# Side-chain changes in a minibinder against an ArsR-type protein

The starting design is a 77-residue helical minibinder modelled against an HTH arsR-type domain-containing protein from Mycobacteriales.

Target sequence: MAEEQELLSLAQQWAPLFKLMGDRTRLSLLLAMHHRGPGEATVSELAETVGVSLPTASAALVNLAENNIVESFKEGRVTRYRLVDEATHKLLHHLGGTHAHS

Starting design: SREEQDRQFREVLRSIGLEGYDRPRVFAALERGDDERIRKYIAVALLRMHWDEMLAQGASIERVQRILARLAERLLQ

The predicted pose of the binder on its target:
């Protein structure tokens, strides 16, 4: 009983994130954001780091924001993104190693 | 012992058709667009994270193995 409830809780917690991260573009963008640390990044900066087109990066970031993994911020005409989901942050640490910050 | 725990974790991975990874392997899979391998590495990372947490909280290895093997099966369907 308690074991089955724990399994269901873990599956409920991780299944949506697992599905989102199982995409080459989305995972690459998340790892790029993780490497930069807690700051914000523009769509252009992330697209360049990952090596994808701006439209490709923008669509993936919109998708991640719709799922509350990242947040978008507007500064004038520029849109920036930052990683906000703690569960995702922990997973990225295990998967991609230490992000750069001091 | 940590060595025995690591061996048992590898046994869980083997039992469900998974293998360990390192950073070069993750980035190689991303570069190639190997989505199936990417999903498997994400699953391994999730399992290791919870393995360490559950054992630190005092769960038995047998219980952790049962829960995590079943979690992996659900995620990789």
């Amino acid at each position: 009983m308690a074991e089955e409830q724990e399994l269901l809780s873990l599956a409920q917690q991780w299944a949506p994130l697992f599905k989102l991260m199982g995409d080459r573009t989305r995972l690459s963008l998340l790892l790029a954001m993780h490497h930069r640390g807690p700051g914000e990044a523009t769509v252009s900066e992330l697209a360049e780091t990952v090596g994808v087109s701006l439209p490709t990066a923008s669509a993936a970031l919109v998708n991640l924001a719709e799922n509350n993994i990242v947040e978008s911020f507007k500064e004038g005409r520029v849109t920036r993104y930052r990683l906000v989901d703690e569960a995702t942050h922990k997973l990225l640490h295990h998967l991609g190693g230490t992000h750069a910050h001091s | 012992s940590r060595e025995e725990q690591d061996r048992q974790f590898r046994e869980v991975l083997r039992s469900i058709g998974l293998e360990g990874y390192d950073r070069p392997r993750v980035f190689a899979a991303l570069e190639r667009g190997d989505d199936e391998r990417i999903r498997k590495y994400i699953a391994v990372a999730l399992l290791r994270m919870h393995w360490d947490e559950m054992l630190a909280q005092g769960a038995s290895i047998e219980r952790v193995q049962r829960i995590l093997a079943r979690l992996a099966e659900r995620l990789l369907q």

Binder helix 3 lies across a hydrophobic target surface that includes Trp14, Phe18 and Leu91. Helix 2 meets target Arg24, Leu27 and Leu31, while helix 4 follows the target's N-terminal helix, pairing arginines with its Glu3, Glu4 and Glu6. All structures, and all gains, losses and unchanged outcomes, are computed rather than measured.

## Round 1. D35R

With D35R, the binder is predicted to grip the target better. In helix 3, Asp35 grazes target Arg24, whereas Arg35 grazes target Gly22. Such marginal contacts do not explain the gain. This variant becomes the reference, the best design so far, on which subsequent changes are made.

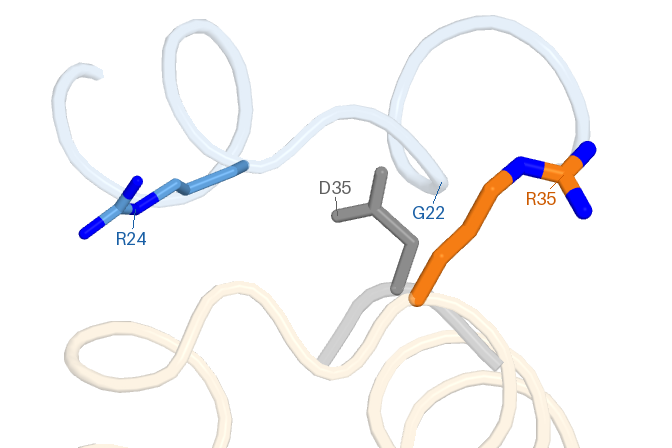
D35R near target Gly22 and Arg24, with the old side chain gray, the new one orange and target residues blue. In every panel, a dashed line is a polar contact in that particular model; some don't hold up in repeat predictions, and the text doesn't count them.

## Round 2. A45E/L75V

In the A45E/L75V variant, predicted binding is far weaker than in the reference. Binder Ala45 originally rests against target His94 and Leu95, and binder Leu75 against target Ala15 and Phe18, but the variant cannot be placed reliably. Burying a charge and shortening a hydrophobic side chain could each be costly, and their effects cannot be separated.

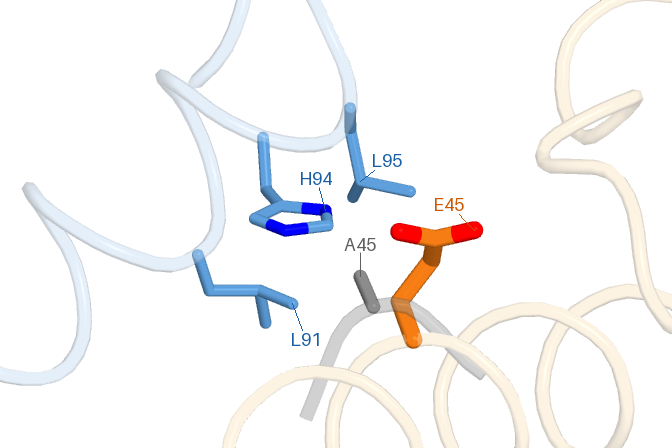
A45E with target Leu91, His94 and Leu95.

## Round 3. F27Y/M49L

The computed consequence of F27Y/M49L is preserved binding. Tyr27 in helix 2 keeps phenylalanine's contact with target Leu31, and Leu49 in helix 3 keeps methionine's contacts with target Trp14, Lys90 and His94. Both appear to be adequate substitutes, although binder Arg48 leaves target His94. Neither is carried forward.

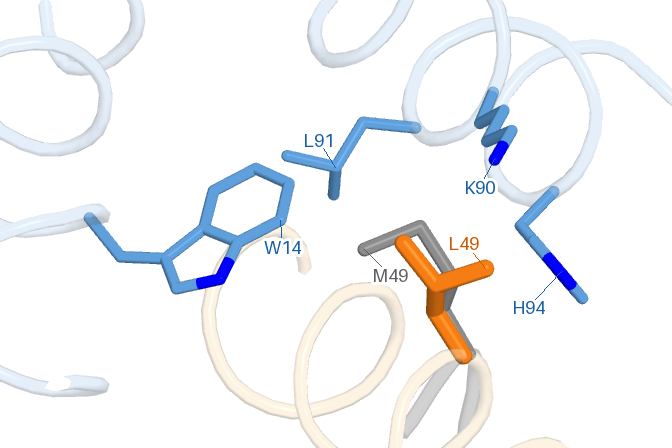
M49L with target Trp14, Lys90, Leu91 and His94.

## Round 4. L75M

What L75M does is reduce predicted binding sharply. Leu75 in helix 4 sits against target Ala15 and Phe18, while methionine only brushes Phe18. Among other shifts, binder His50 loses its hydrogen bond to target Trp14. The site seems to need leucine's shape as well as its hydrophobicity, a reading consistent with round 2.

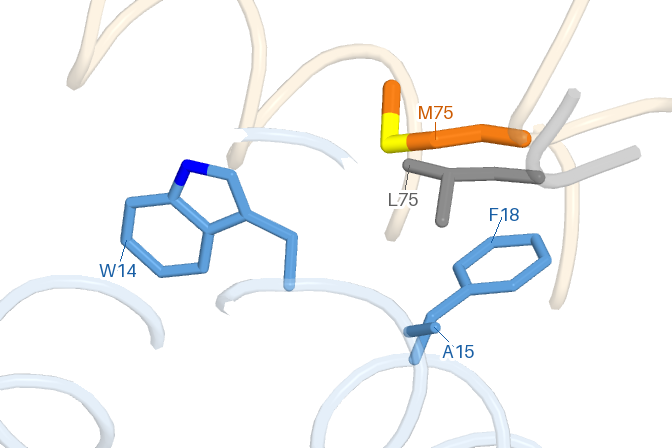
L75M with target Trp14, Ala15 and Phe18.

## Round 5. R23N

With R23N, the modelled grip is about the same. In the reference, the binder's loop residue Arg23 only skims target His35 and Gly96, and asparagine finds no lasting partner. Binder Tyr21 releases target His94 and Leu95, while binder Leu30 settles against target Arg24. The loop appears to contribute little, and the reference stands.

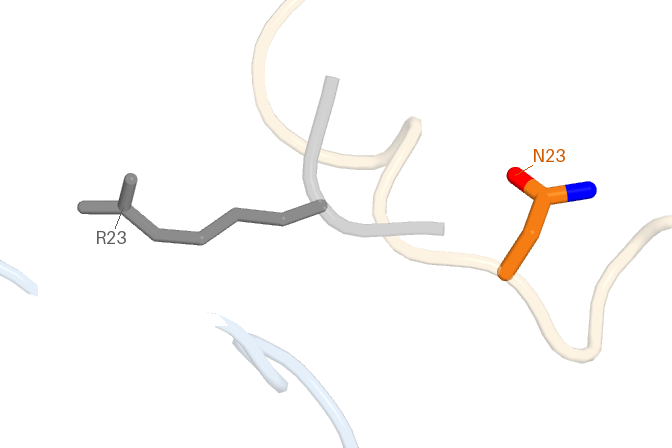
R23N, with the old binder superimposed on the new pose and no target residue near enough to draw.

## Round 6. R23H

In the R23H variant, binding is expected to be about as strong as in the reference. Histidine also gives up arginine's faint contacts, and the shifts at binder Tyr21 and Leu30 recur. This supports a peripheral role for position 23, and the change is set aside.

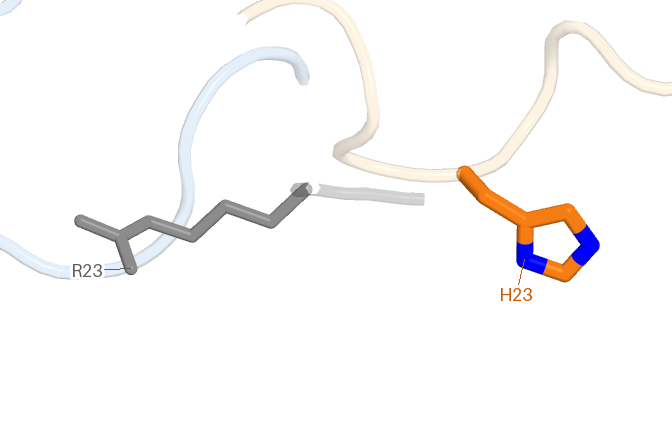
R23H, with the old binder overlaid on the new pose and no target residue close enough to show.

## Round 7. I42L

The predicted consequence of I42L is essentially unchanged binding. In helix 3, either isomer touches target Phe18 and Met21, but leucine exchanges target Leu27 for Leu91. Binder Tyr21 again disengages. This hydrophobic patch apparently accepts both shapes, and the reference keeps Ile42.

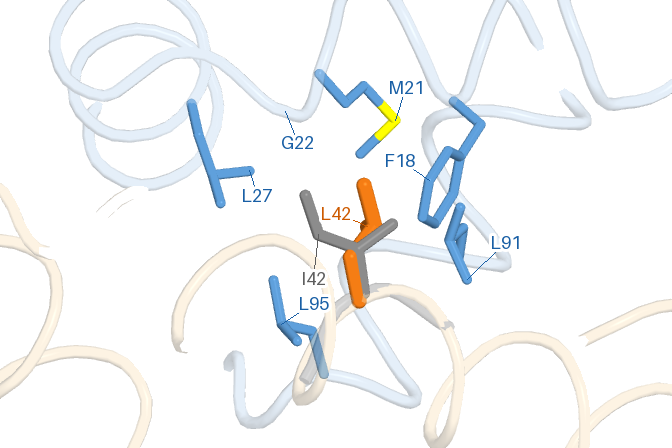
I42L with target Phe18, Met21, Gly22, Leu27, Leu91 and Leu95.

## Round 8. R66K

In essence, R66K leaves computed binding as it was. Arg66 in helix 4 lies against target Glu3 and forms a salt bridge with it. Lysine loses the packing but preserves the charge pair, as suits a conservative change. It is not adopted.

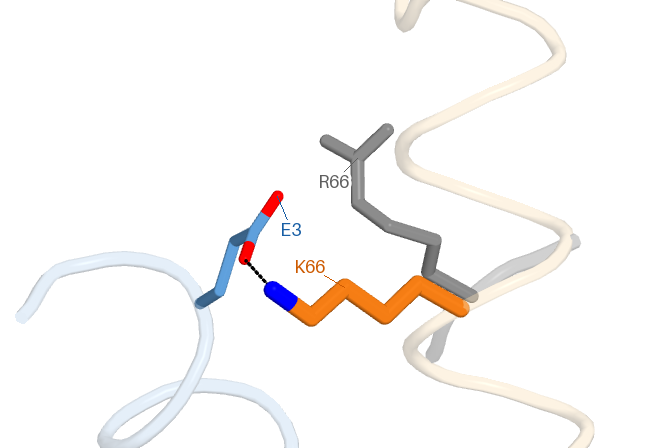
R66K beside target Glu3.

## Round 9. R66L

With R66L, the binder is predicted to hold the target about equally well. Leucine cannot form the salt bridge and scarcely reaches target Glu3, and binder Glu53 also loses its pairing with target Lys90. These bridges seem dispensable, perhaps because water competes for the charges. The reference is unchanged.

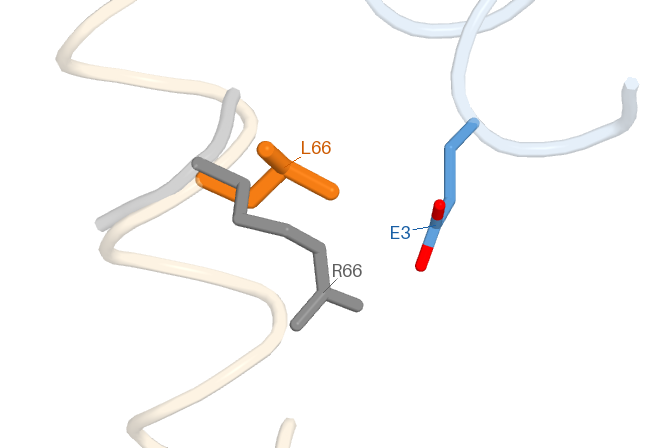
R66L beside target Glu3.

## Round 10. R23A/L71V

In the R23A/L71V variant, modelled binding is weaker than in the reference. Binder Ala23 has no stable contact, while in helix 4, Val71 meets target Leu7 and Leu10 where leucine meets Leu10 and Ala11. The tolerance seen at position 23 makes L71V the likelier cause, although this round does not isolate it.

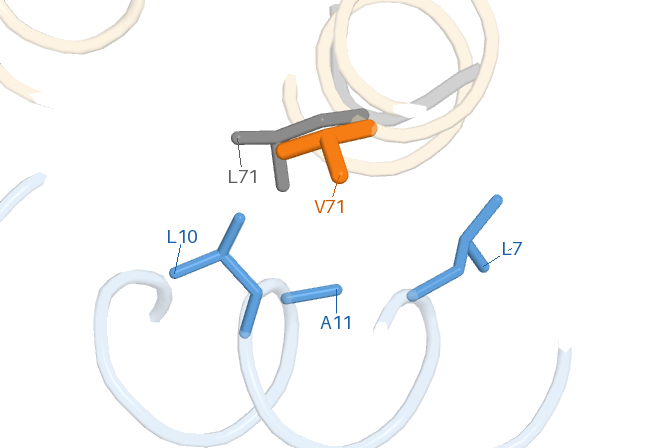
L71V with target Leu7, Leu10 and Ala11.

## Round 11. L71I

The computed consequence of L71I is weakened binding. Isoleucine keeps target Leu10 and adds Leu7 and Trp14, yet loses Ala11, and binder Leu75 parts from target Ala15. Valine and isoleucine both branch at the β-carbon, which may prevent helix 4 from seating closely against these small alanines. The binder retains Leu71.

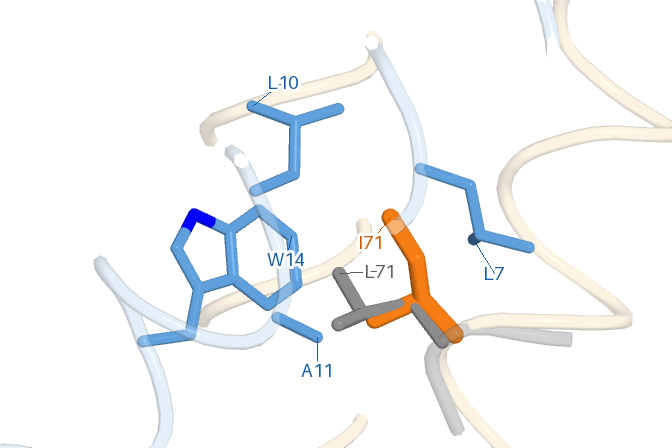
L71I with target Leu7, Leu10, Ala11 and Trp14.

## Round 12. E31R

What E31R does is leave predicted binding about where it was. This helix 2 position hydrogen-bonds to target Arg24 through its backbone both before and after the change, which probably explains why reversing the side-chain charge matters so little. Glutamate stays in the reference.

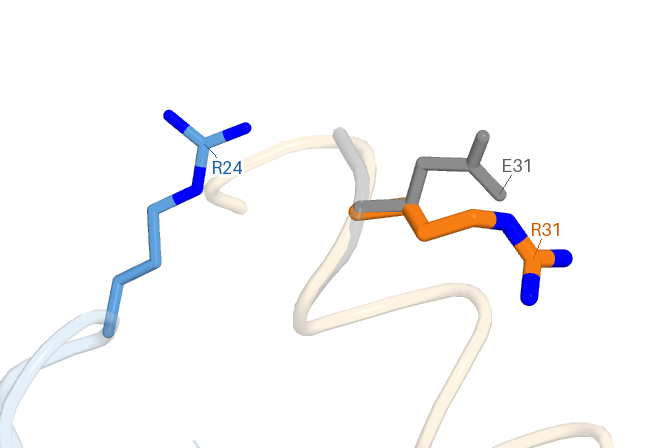
E31R beside target Arg24.

## Round 13. R66Y

With R66Y, the expected grip on the target is much the same. Tyrosine replaces the salt bridge to target Glu3 with a glancing contact, and the bridges from binder Glu53 and Arg70 to target Lys90 and Glu4, respectively, also lapse. Position 66 thus tolerates charged, aliphatic and aromatic side chains, though none displaces arginine.

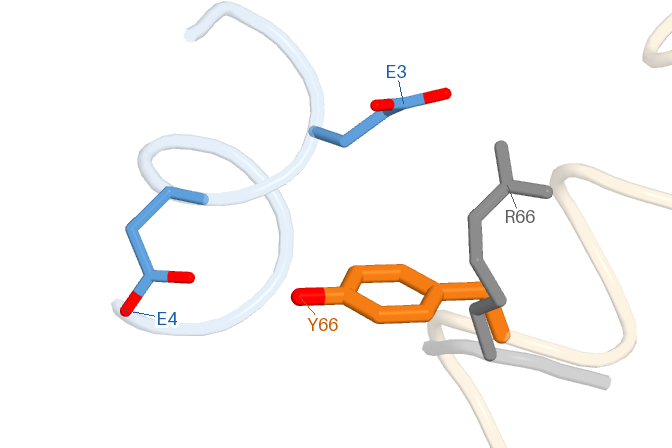
R66Y with target Glu3 and Glu4.

## Round 14. L46I

In the L46I variant, predicted binding is stronger than in the reference. Both isomers contact target Trp14 and Leu91 from helix 3. Elsewhere, binder Leu75 gains target Trp14, while binder Ala45 and Glu53 lose target His94 and Lys90, respectively. A better fit around the tryptophan is plausible, but the contacts do not establish it. L46I joins D35R in the reference.

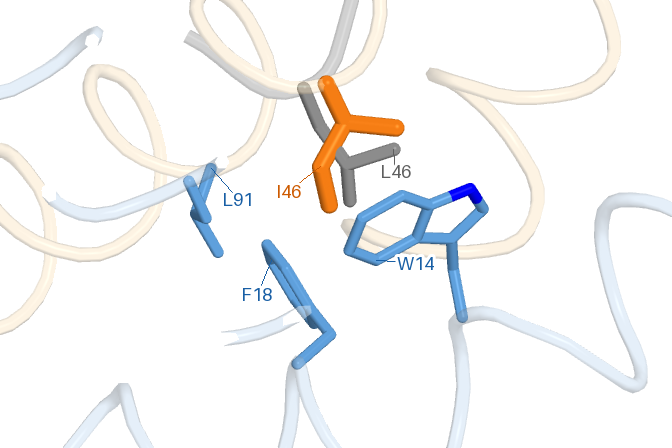
L46I with target Trp14, Phe18 and Leu91.

## Round 15. M49V/H50L

The modelled consequence of M49V/H50L is strengthened binding. In helix 3, Val49 retains methionine's contacts with target Trp14 and Lys90 but trades His94 for Leu91. Leu50 covers target Leu10 and Trp14 as histidine does, without the hydrogen bond to Trp14.

Binder Ala45 now reaches target Leu91 and binder Ile46 reaches target Phe18, while binder Tyr21 detaches. Better hydrophobic packing may outweigh the lost polar contacts, though neither change can be credited alone. Both enter the reference.

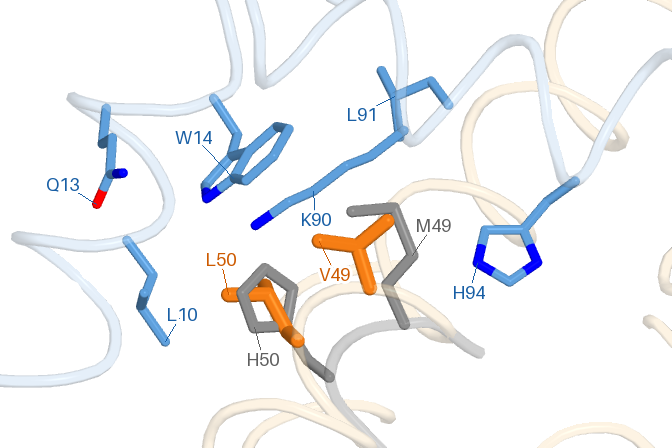
M49V/H50L with target Leu10, Gln13, Trp14, Lys90, Leu91 and His94.

## Round 16. L50I

In effect, L50I leaves predicted binding as it was. Isoleucine lies against target Leu10 and Trp14 just as leucine does, suggesting that branching matters less here than at binder position 71. Leucine is retained.

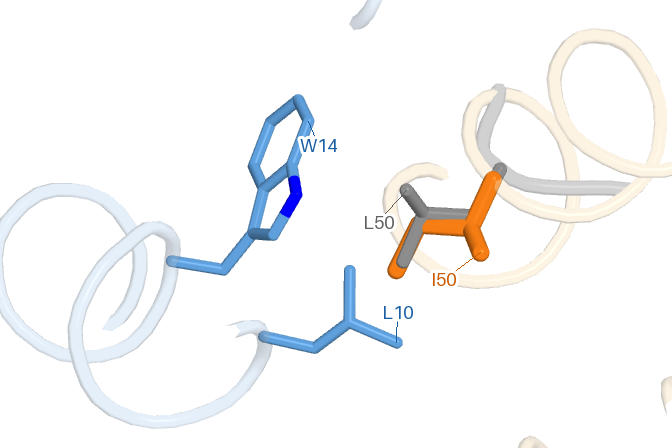
L50I with target Leu10 and Trp14.

## The resulting design and the target's preferences

The best design carries D35R/L46I/M49V/H50L. It is predicted to bind far better than the starting design, and its interface is modelled with confidence.

Final design: SREEQDRQFREVLRSIGLEGYDRPRVFAALERGDRERIRKYIAVAILRVLWDEMLAQGASIERVQRILARLAERLLQ

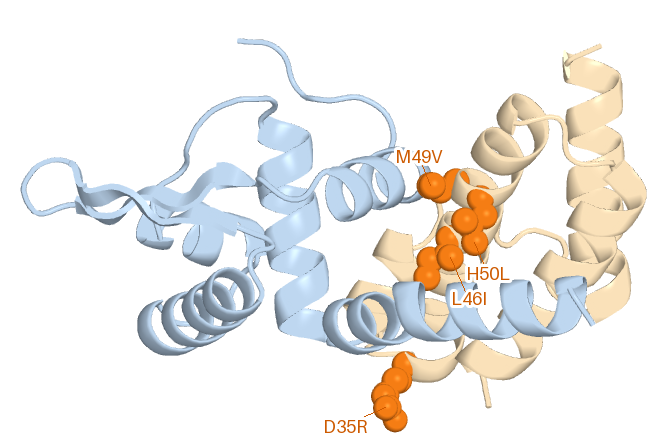
The final complex, with the target pale blue, the binder pale orange and side chains that differ from the start as orange spheres.

The predictions favor an aliphatic face on binder helix 3 against target Leu10, Trp14, Phe18 and Leu91: isoleucine or leucine at 42, isoleucine at 46, and valine at 49 combined with leucine or isoleucine at 50. On helix 4 they favor leucine at both 71 and 75, against target Ala11, Ala15 and Phe18. Arginine is preferred to aspartate at binder position 35, for reasons that remain unclear, while positions 23, 31 and 66 tolerate the single changes tried.

The predictions argue against β-branching at 71, methionine at 75, and glutamate at 45 together with valine at 75. Overall, this target appears to reward the precise shape of hydrophobic side chains more than the preservation of individual salt bridges.